Engineer: What is the target?

Analyst: It is a DUF4878 domain-containing protein from Fusobacterium, possibly just one domain of it. The site spans a helical stretch, neighbouring strands and loops.

Engineer: The target sequence is: MKKIFILMILGIFLTSCSNIGKREEITLKEKESLIVLIEDIKNNLQKGETELLEKTLIPSIRNNFAKDEIQNINFSKVNIFNSKPKFLGERATNIVGFNVQSSTIYYEVEYQLKNEEWKIVKFKERRR

The starting design, a 63-residue minibinder, is: QISPRELRILRRERNKKYLKKYKAAIEAKKANGDDEDEEEEDDEEIDEEDVMPFATLIILLKN

This is the structural model for those sequences.
């Protein structure tokens, strides 16, 4: 009984470790690194280079579907624009717009600072 | 040019086609007992209209 209870407490503590790895504030340099990354991804995509976007996507089933789609999209035919990110600790969000002909598609994008690198954790098309 | 209504229909049909693959991938992940990766977010809950993140973009580029 005590061993099972200790394992449950340790399990709860391990899941709470996300709080230990999440700072309420990050440095200006860390914020600037996301801004640079966002611009680098955009510039690479507009040259038809998708590798940086693919590397920045955190592994997940949906993000892996996105990687498969990315291989088949000619982003050089797309005008891309980004809003300034909003920071909440080690997380950030922005809006990314894709202009195709007369249409614009907006994505809400979520970023997480992980191991001194920014990753895209989720993105969702905004619908009207 | 494609109408907003026609776009929604095509996007929904594309996502519906891939929804089965998404659910199968979730079940395969559970069956294999994959450990959570610290870099990986939980994929278990998803809007059926969001299965393929670039569906709308792909449809627009083809038209």
């Amino acid at each position: 009984m005590k061993k099972i209870f200790i394992l449950m407490i340790l399990g709860i503590f391990l899941t709470s470790c996300s709080n230990i790895g999440k700072r309420e504030e990050i440095t200006l340099k860390e914020k600037e690194s996301l801004i640079v990354l966002i611009e680098d991804i955009k510039n690479n995509l507009q040259k038809g280079e998708t590798e940086l976007l693919e590397k920045t996507l955190i592994p997940s089933i949906r993000n892996n579907f996105a990687k498969d789609e990315i291989q088949n999209i000619n982003f050089s035919k797309v005008n891309i624009f980004n809003s300034k990110p909003k920071f909440l600790g080690e997380r950030a969000t922005n809006i990314v717009g894709f202009n195709v002909q007369s249409s614009t598609i907006y994505y809400e994008v979520e970023y997480q600072l992980k191991n001194e690198e920014w990753k895209i954790v989720k993105f969702k098309e905004r619908r009207r | 040019q494609i109408s907003p209504r026609e776009l929604r229909i095509l996007r929904r049909e594309r996502n519906k086609k891939y929804l089965k693959k998404y659910k199968a991938a979730i079940e395969a992940k559970k069956a294999n007992g994959d450990d959570e990766d610290e870099e990986e977010e939980d994929d278990e809950e998803i809007d059926e209209e969001d299965v393929m993140p670039f569906a709308t973009l792909i449809i627009l580029l083809k038209n």

How do they meet?

Analyst: The binder's first helix lies against target I61, R62 and F65. An acidic middle stretch leads into a loop and third helix, which cover a largely hydrophobic patch including target I73, I105 and F123. All structures and binding outcomes here are computed estimates, with nothing measured.

Engineer: With that design as the reference, how does a candidate with K21E and E49Q fare?

Analyst: It ranks about level. In the first helix, E21 rests on target F65, which lysine only grazes. Loop residue 49 keeps its hydrogen bond to target R127, made through the backbone.

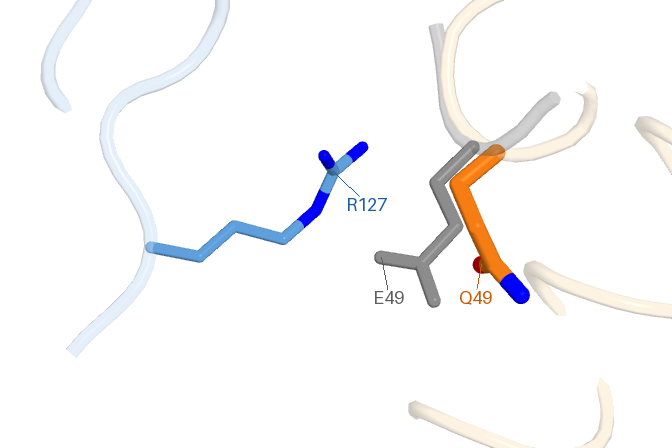
E49Q beside target R127, with the old side chain gray, the new one orange and the target blue. The close-ups each come from a single predicted structure, whose polar contacts are dashed; some don't hold up in repeat predictions, and the text doesn't count them.

Engineer: What about A25V with I46E?

Analyst: That is expected to be a weaker binder. Valine adds target F65 to alanine's contact with target I61, but loop residue 46 leaves target R62. Lost packing may outweigh the gain, though the mutations aren't separated.

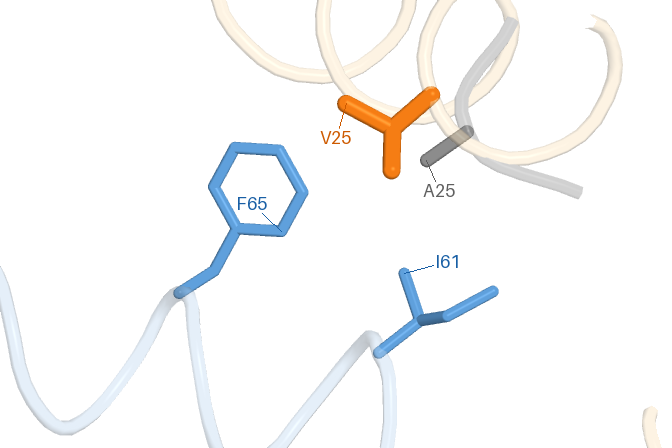
A25V with target I61 and F65.

Engineer: And E40Q with E41M, in the acidic stretch?

Analyst: Both are predicted to be tolerated. Residue 40 leaves target P59 and S60, and residue 41 loses target V121 and a salt bridge to target R91. Those contacts look dispensable.

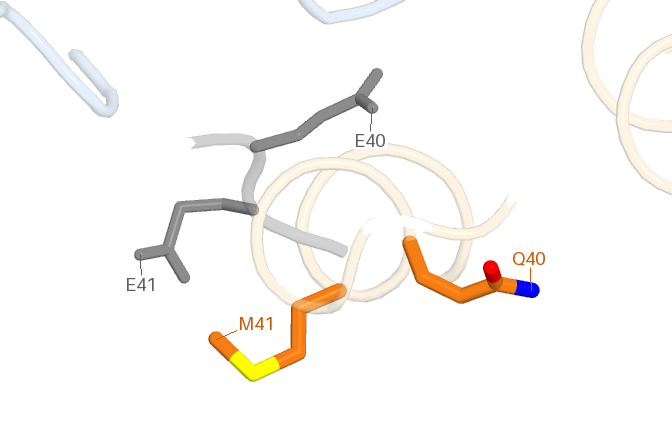
E41M and E40Q, with the old binder overlaid on the new pose and no target residue near enough to draw.

Engineer: How do E39D and D43Y compare?

Analyst: They come out even with the reference. Residue 39 hardly engages the target to begin with. In the second helix, tyrosine gives up aspartate's hydrogen bonds to target S60 and I61 without evident cost.

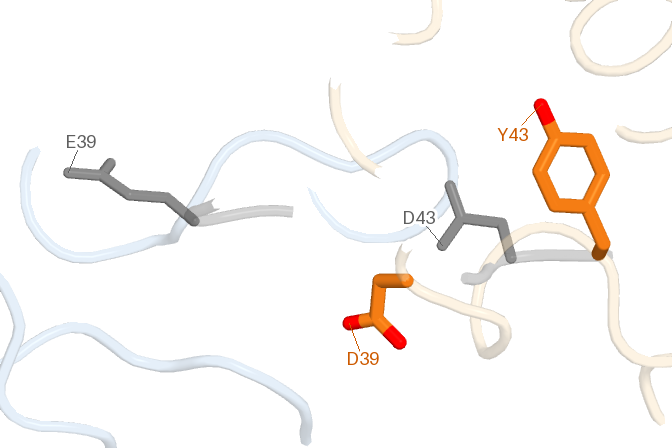
D43Y and E39D, with the old binder overlaid on the new pose and no target residue within drawing range.

Engineer: Suppose the mutations are E38Q and E41Q.

Analyst: The ranking hardly moves. Residue 38 loses a backbone hydrogen bond to target K114, and the bridge to target R91 disappears again. This stretch seems only loosely attached.

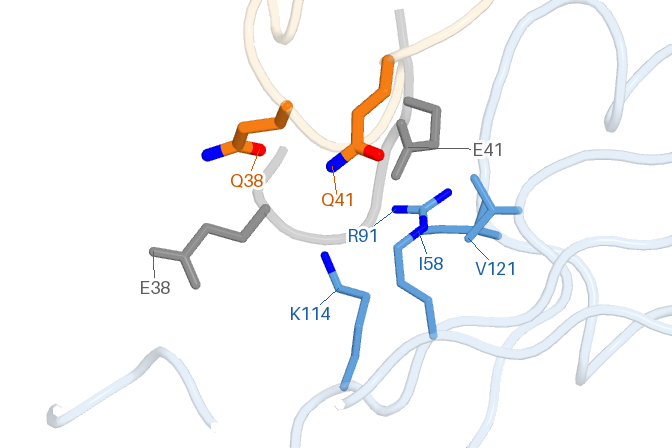
E41Q and E38Q with target I58, R91, K114 and V121.

Engineer: What happens with E40N and D50K?

Analyst: The candidate is inferior by the score. Loop residue D50 bridges to target R127, packs against target K124 and makes a backbone hydrogen bond to target R62; lysine keeps none of these. N40 also loses contact, but so does the tolerated Q40, so I suspect the positive charge among basic neighbours.

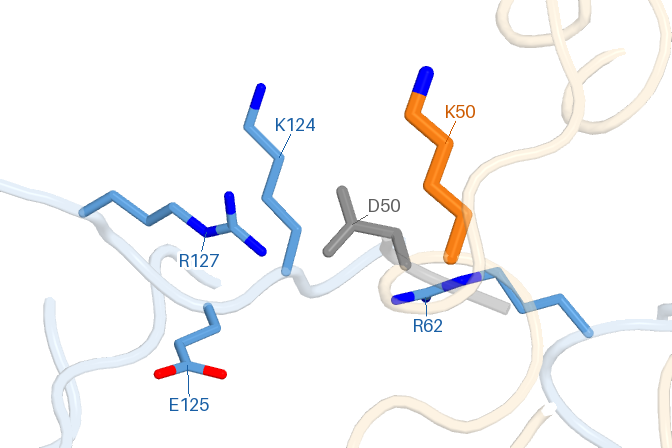
D50K with target R62, K124, E125 and R127.

Engineer: And R11E with E38D?

Analyst: That falls far behind in the prediction. R11, in the first helix, packs against target R127 despite their like charges. Glutamate forms a salt bridge there but sits near acidic target E125, and binder D50 loses its own bridge to R127. D38 lets go of target K114, as the tolerated Q38 does, making position 11 the likelier cause.

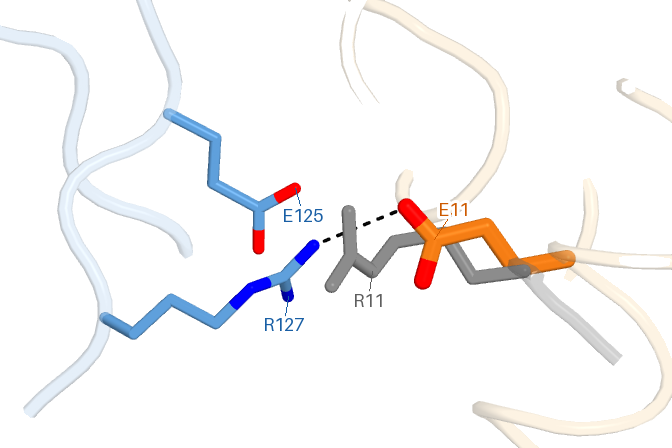
R11E with target E125 and R127.

Engineer: How about V51M and L60Y?

Analyst: The prediction is essentially unchanged. Loop residue 51 leaves target F65. In the third helix, tyrosine covers target V100, S103 and I105 just as leucine does, suggesting room for a ring.

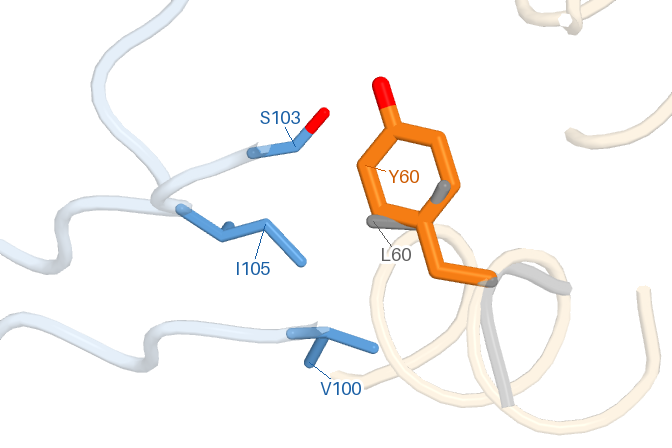
L60Y with target V100, S103 and I105.

Engineer: What do E39S and D43Q do?

Analyst: They rank alongside the reference. Serine only brushes target P59, and residue 43 again sheds its hydrogen bonds to target S60 and I61, while binder D50 gains a bridge to target R62.

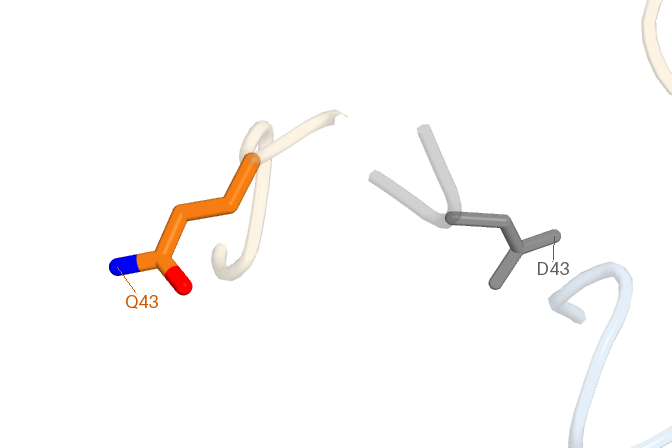
D43Q, with the old binder overlaid on the new pose and no target residue close enough to show.

Engineer: And R11Q together with A25G?

Analyst: They are predicted to be severely damaging. The complex can't be modelled reliably, so there are no new contacts to read. Losing arginine's packing on target R127 could matter, as could glycine, which removes the methyl group against target I61 and tends to destabilize helices.

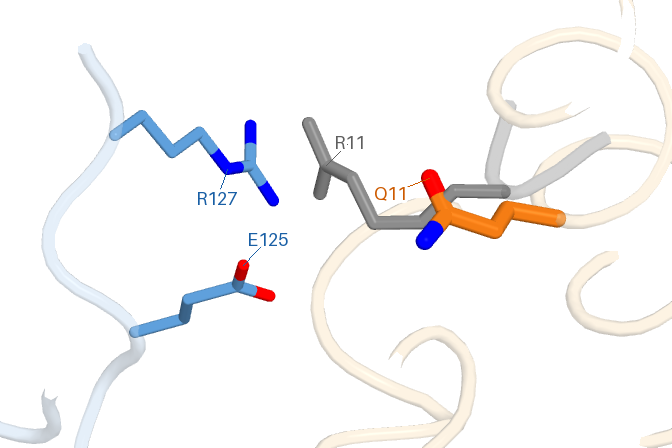
R11Q with target E125 and R127.

Engineer: Where does K29R with L61Q land?

Analyst: It ranks higher and becomes the reference, with both mutations carried forward. Residue 29 grazes target I61 either way. Near the binder's end, residue 61 trades packing on target V78 and V100 for a hydrogen bond to the backbone of target N74. An amide plausibly suits that loop, but binder D42 also gains contacts with target S60 and I61, so the credit is uncertain.

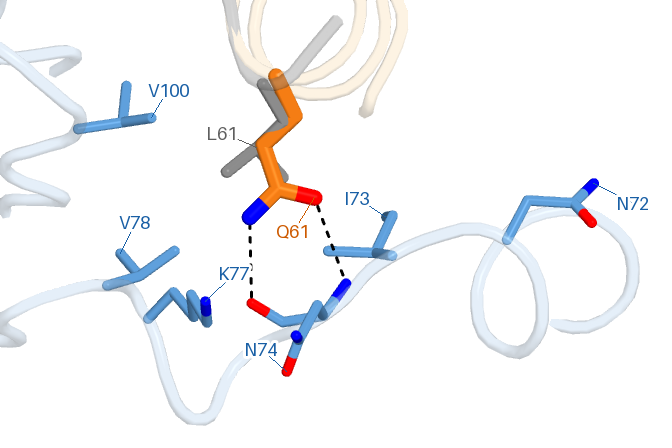
L61Q with target N74, V78, V100 and nearby residues.

Engineer: What about R5E and K21R in the first helix?

Analyst: The score shows no real difference. Residue 5 stays clear of the target, and R21 settles onto target F65 without apparent benefit.

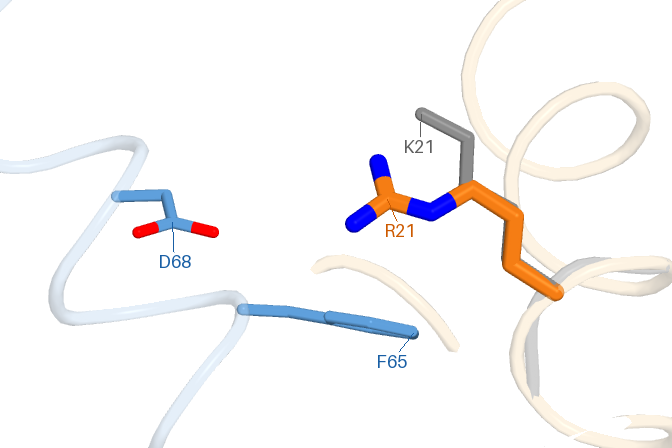
K21R with target F65 and D68.

Engineer: And R11K with D50E?

Analyst: Although both preserve charge, the candidate ranks lower. Lysine leaves target R127 and bridges to target E125. Residue 50's salt bridge shifts from target R62 to R127, and binder E49 loses its backbone bond to R127. Side-chain shape may matter here, at either position.

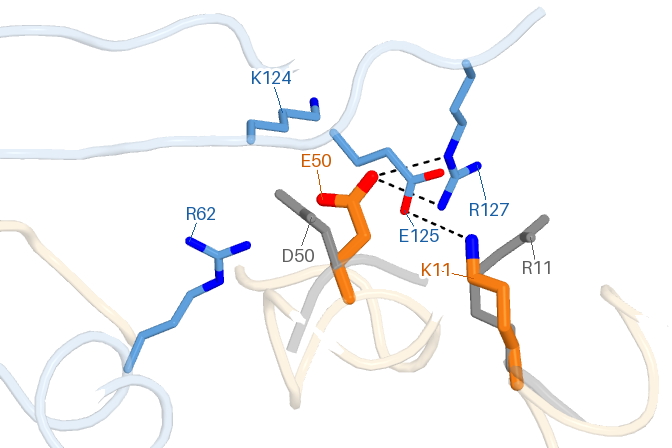
D50E and R11K with target R62, K124, E125 and R127.

Engineer: What if K21R comes with K30R?

Analyst: The pair is predicted to be neutral. R21 only skims target F65 this time, like lysine, and residue 30 makes no lasting contact in either form.

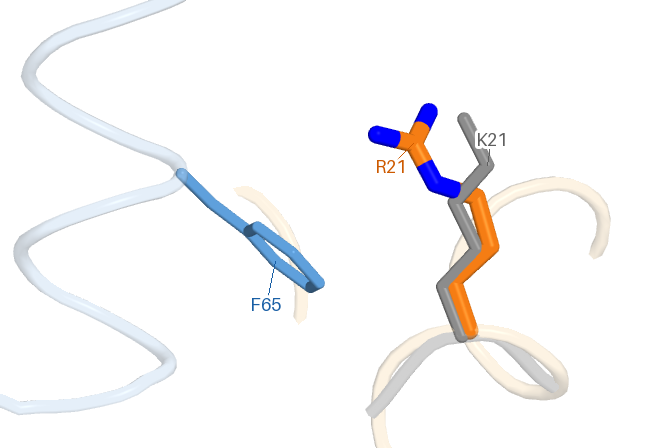
K21R with target F65.

Engineer: How do D35E and V51E fare?

Analyst: That candidate is expected to be a stronger binder, and it takes over as the reference. Residue 35 stays off the target. Residue 51 leaves target F65, gaining a salt bridge to target R127 and a backbone hydrogen bond to target R62, despite the nearby target E125. Binder Y18, A25 and P53 now pack on F65. Since methionine at 51 brings no gain, an acid reaching R127 is a plausible explanation.

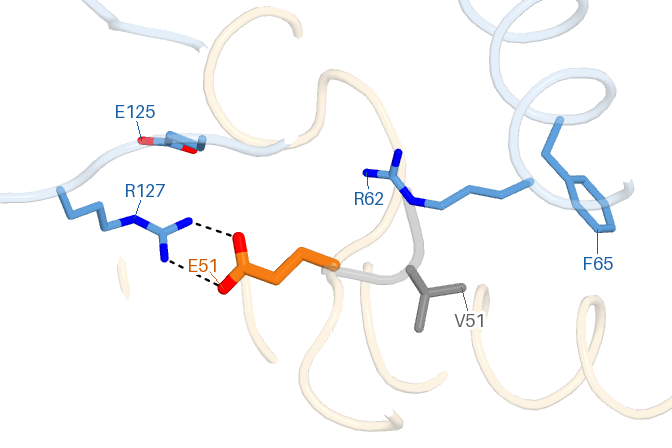
V51E with target R62, F65, E125 and R127.

Engineer: And D42Y with M52S?

Analyst: They come out roughly level. Unlike the detached aspartate, Y42 packs against target I58, K114 and V121 and hydrogen-bonds to K114. Loop residue 52 swaps packing on target E69 for a hydrogen bond. The added contacts bring no net predicted gain.

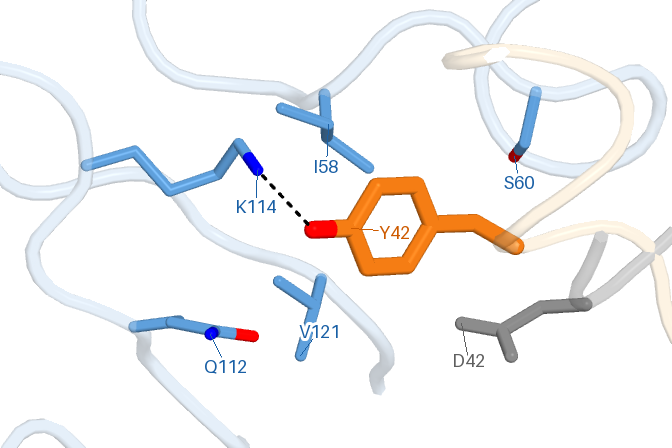
D42Y with target I58, K114, V121 and their neighbours.

Engineer: What about E51D and F54Y?

Analyst: They come out behind in the prediction. Aspartate keeps glutamate's interactions. Loop residue 54 holds target I73 and F123 but exchanges target I70 for A66. A hydroxyl may sit poorly in that hydrophobic pocket, though the shorter acid could also contribute.

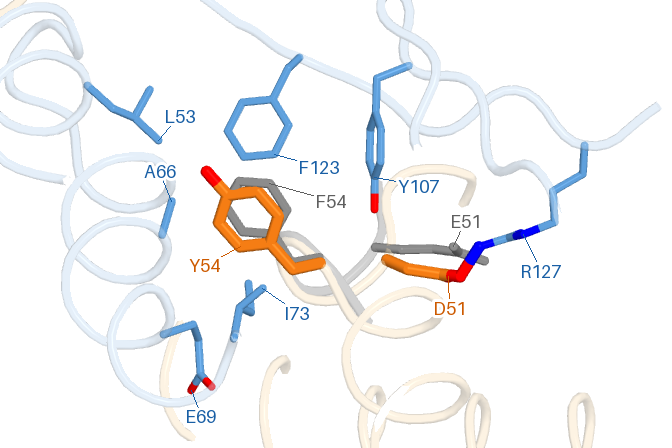
F54Y and E51D with target A66, I73, F123, R127 and surrounding residues.

Engineer: And Q1G with D43T?

Analyst: These are predicted to be tolerated, leaving the reference in place. Neither the binder's first residue nor residue 43 holds the target, before or after.

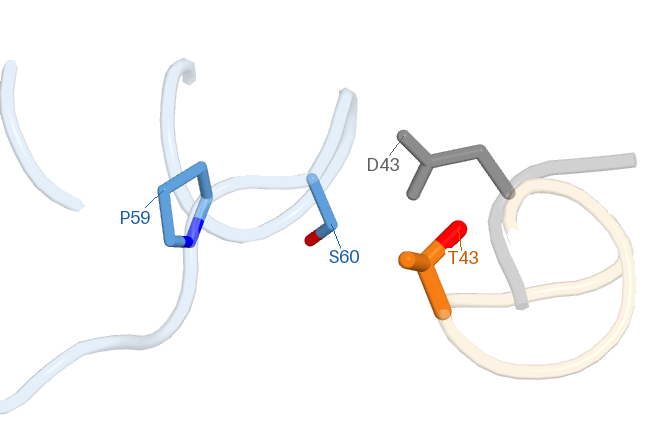
D43T near target P59 and S60, with the old binder overlaid on the new pose.

Engineer: Which design is best overall?

Analyst: The one carrying K29R, D35E, V51E and L61Q. It ranks far above the start, with a confidently predicted interface. Its sequence is: QISPRELRILRRERNKKYLKKYKAAIEARKANGDEEDEEEEDDEEIDEEDEMPFATLIILQKN

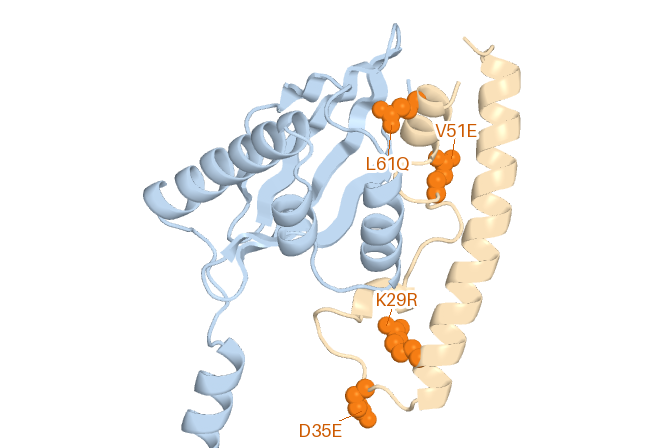
The final complex, with the target pale blue, the binder pale orange and side chains that differ from the start as orange spheres.

Engineer: So what does this target want from a binder?

Analyst: The predictions favor a hydrophobic core with polar edges. Binder P53, F54, T56, L57, I58 and L60 cover the patch around target I73, I105 and F123, with T56 hydrogen-bonding to target E125. Binder Y18, Y22, A25 and I26 lie along target I61 and F65. Many of these are never mutated, so their importance is inferred from contacts.

At the edges, the favored choices are glutamate at binder 51 for target R127, glutamine at 61 for the backbone of target N74, and the original arginine at 11 and aspartate at 50. Binder positions 38 to 43 accept varied side chains with little predicted effect.

The predictions argue against replacing binder R11, even to remove its like-charge contact, and against lysine at 50. They also suggest caution with glycine at 25, glutamate at 46 and tyrosine at 54. Because the mutations come in pairs, each of these single-position preferences remains an inference.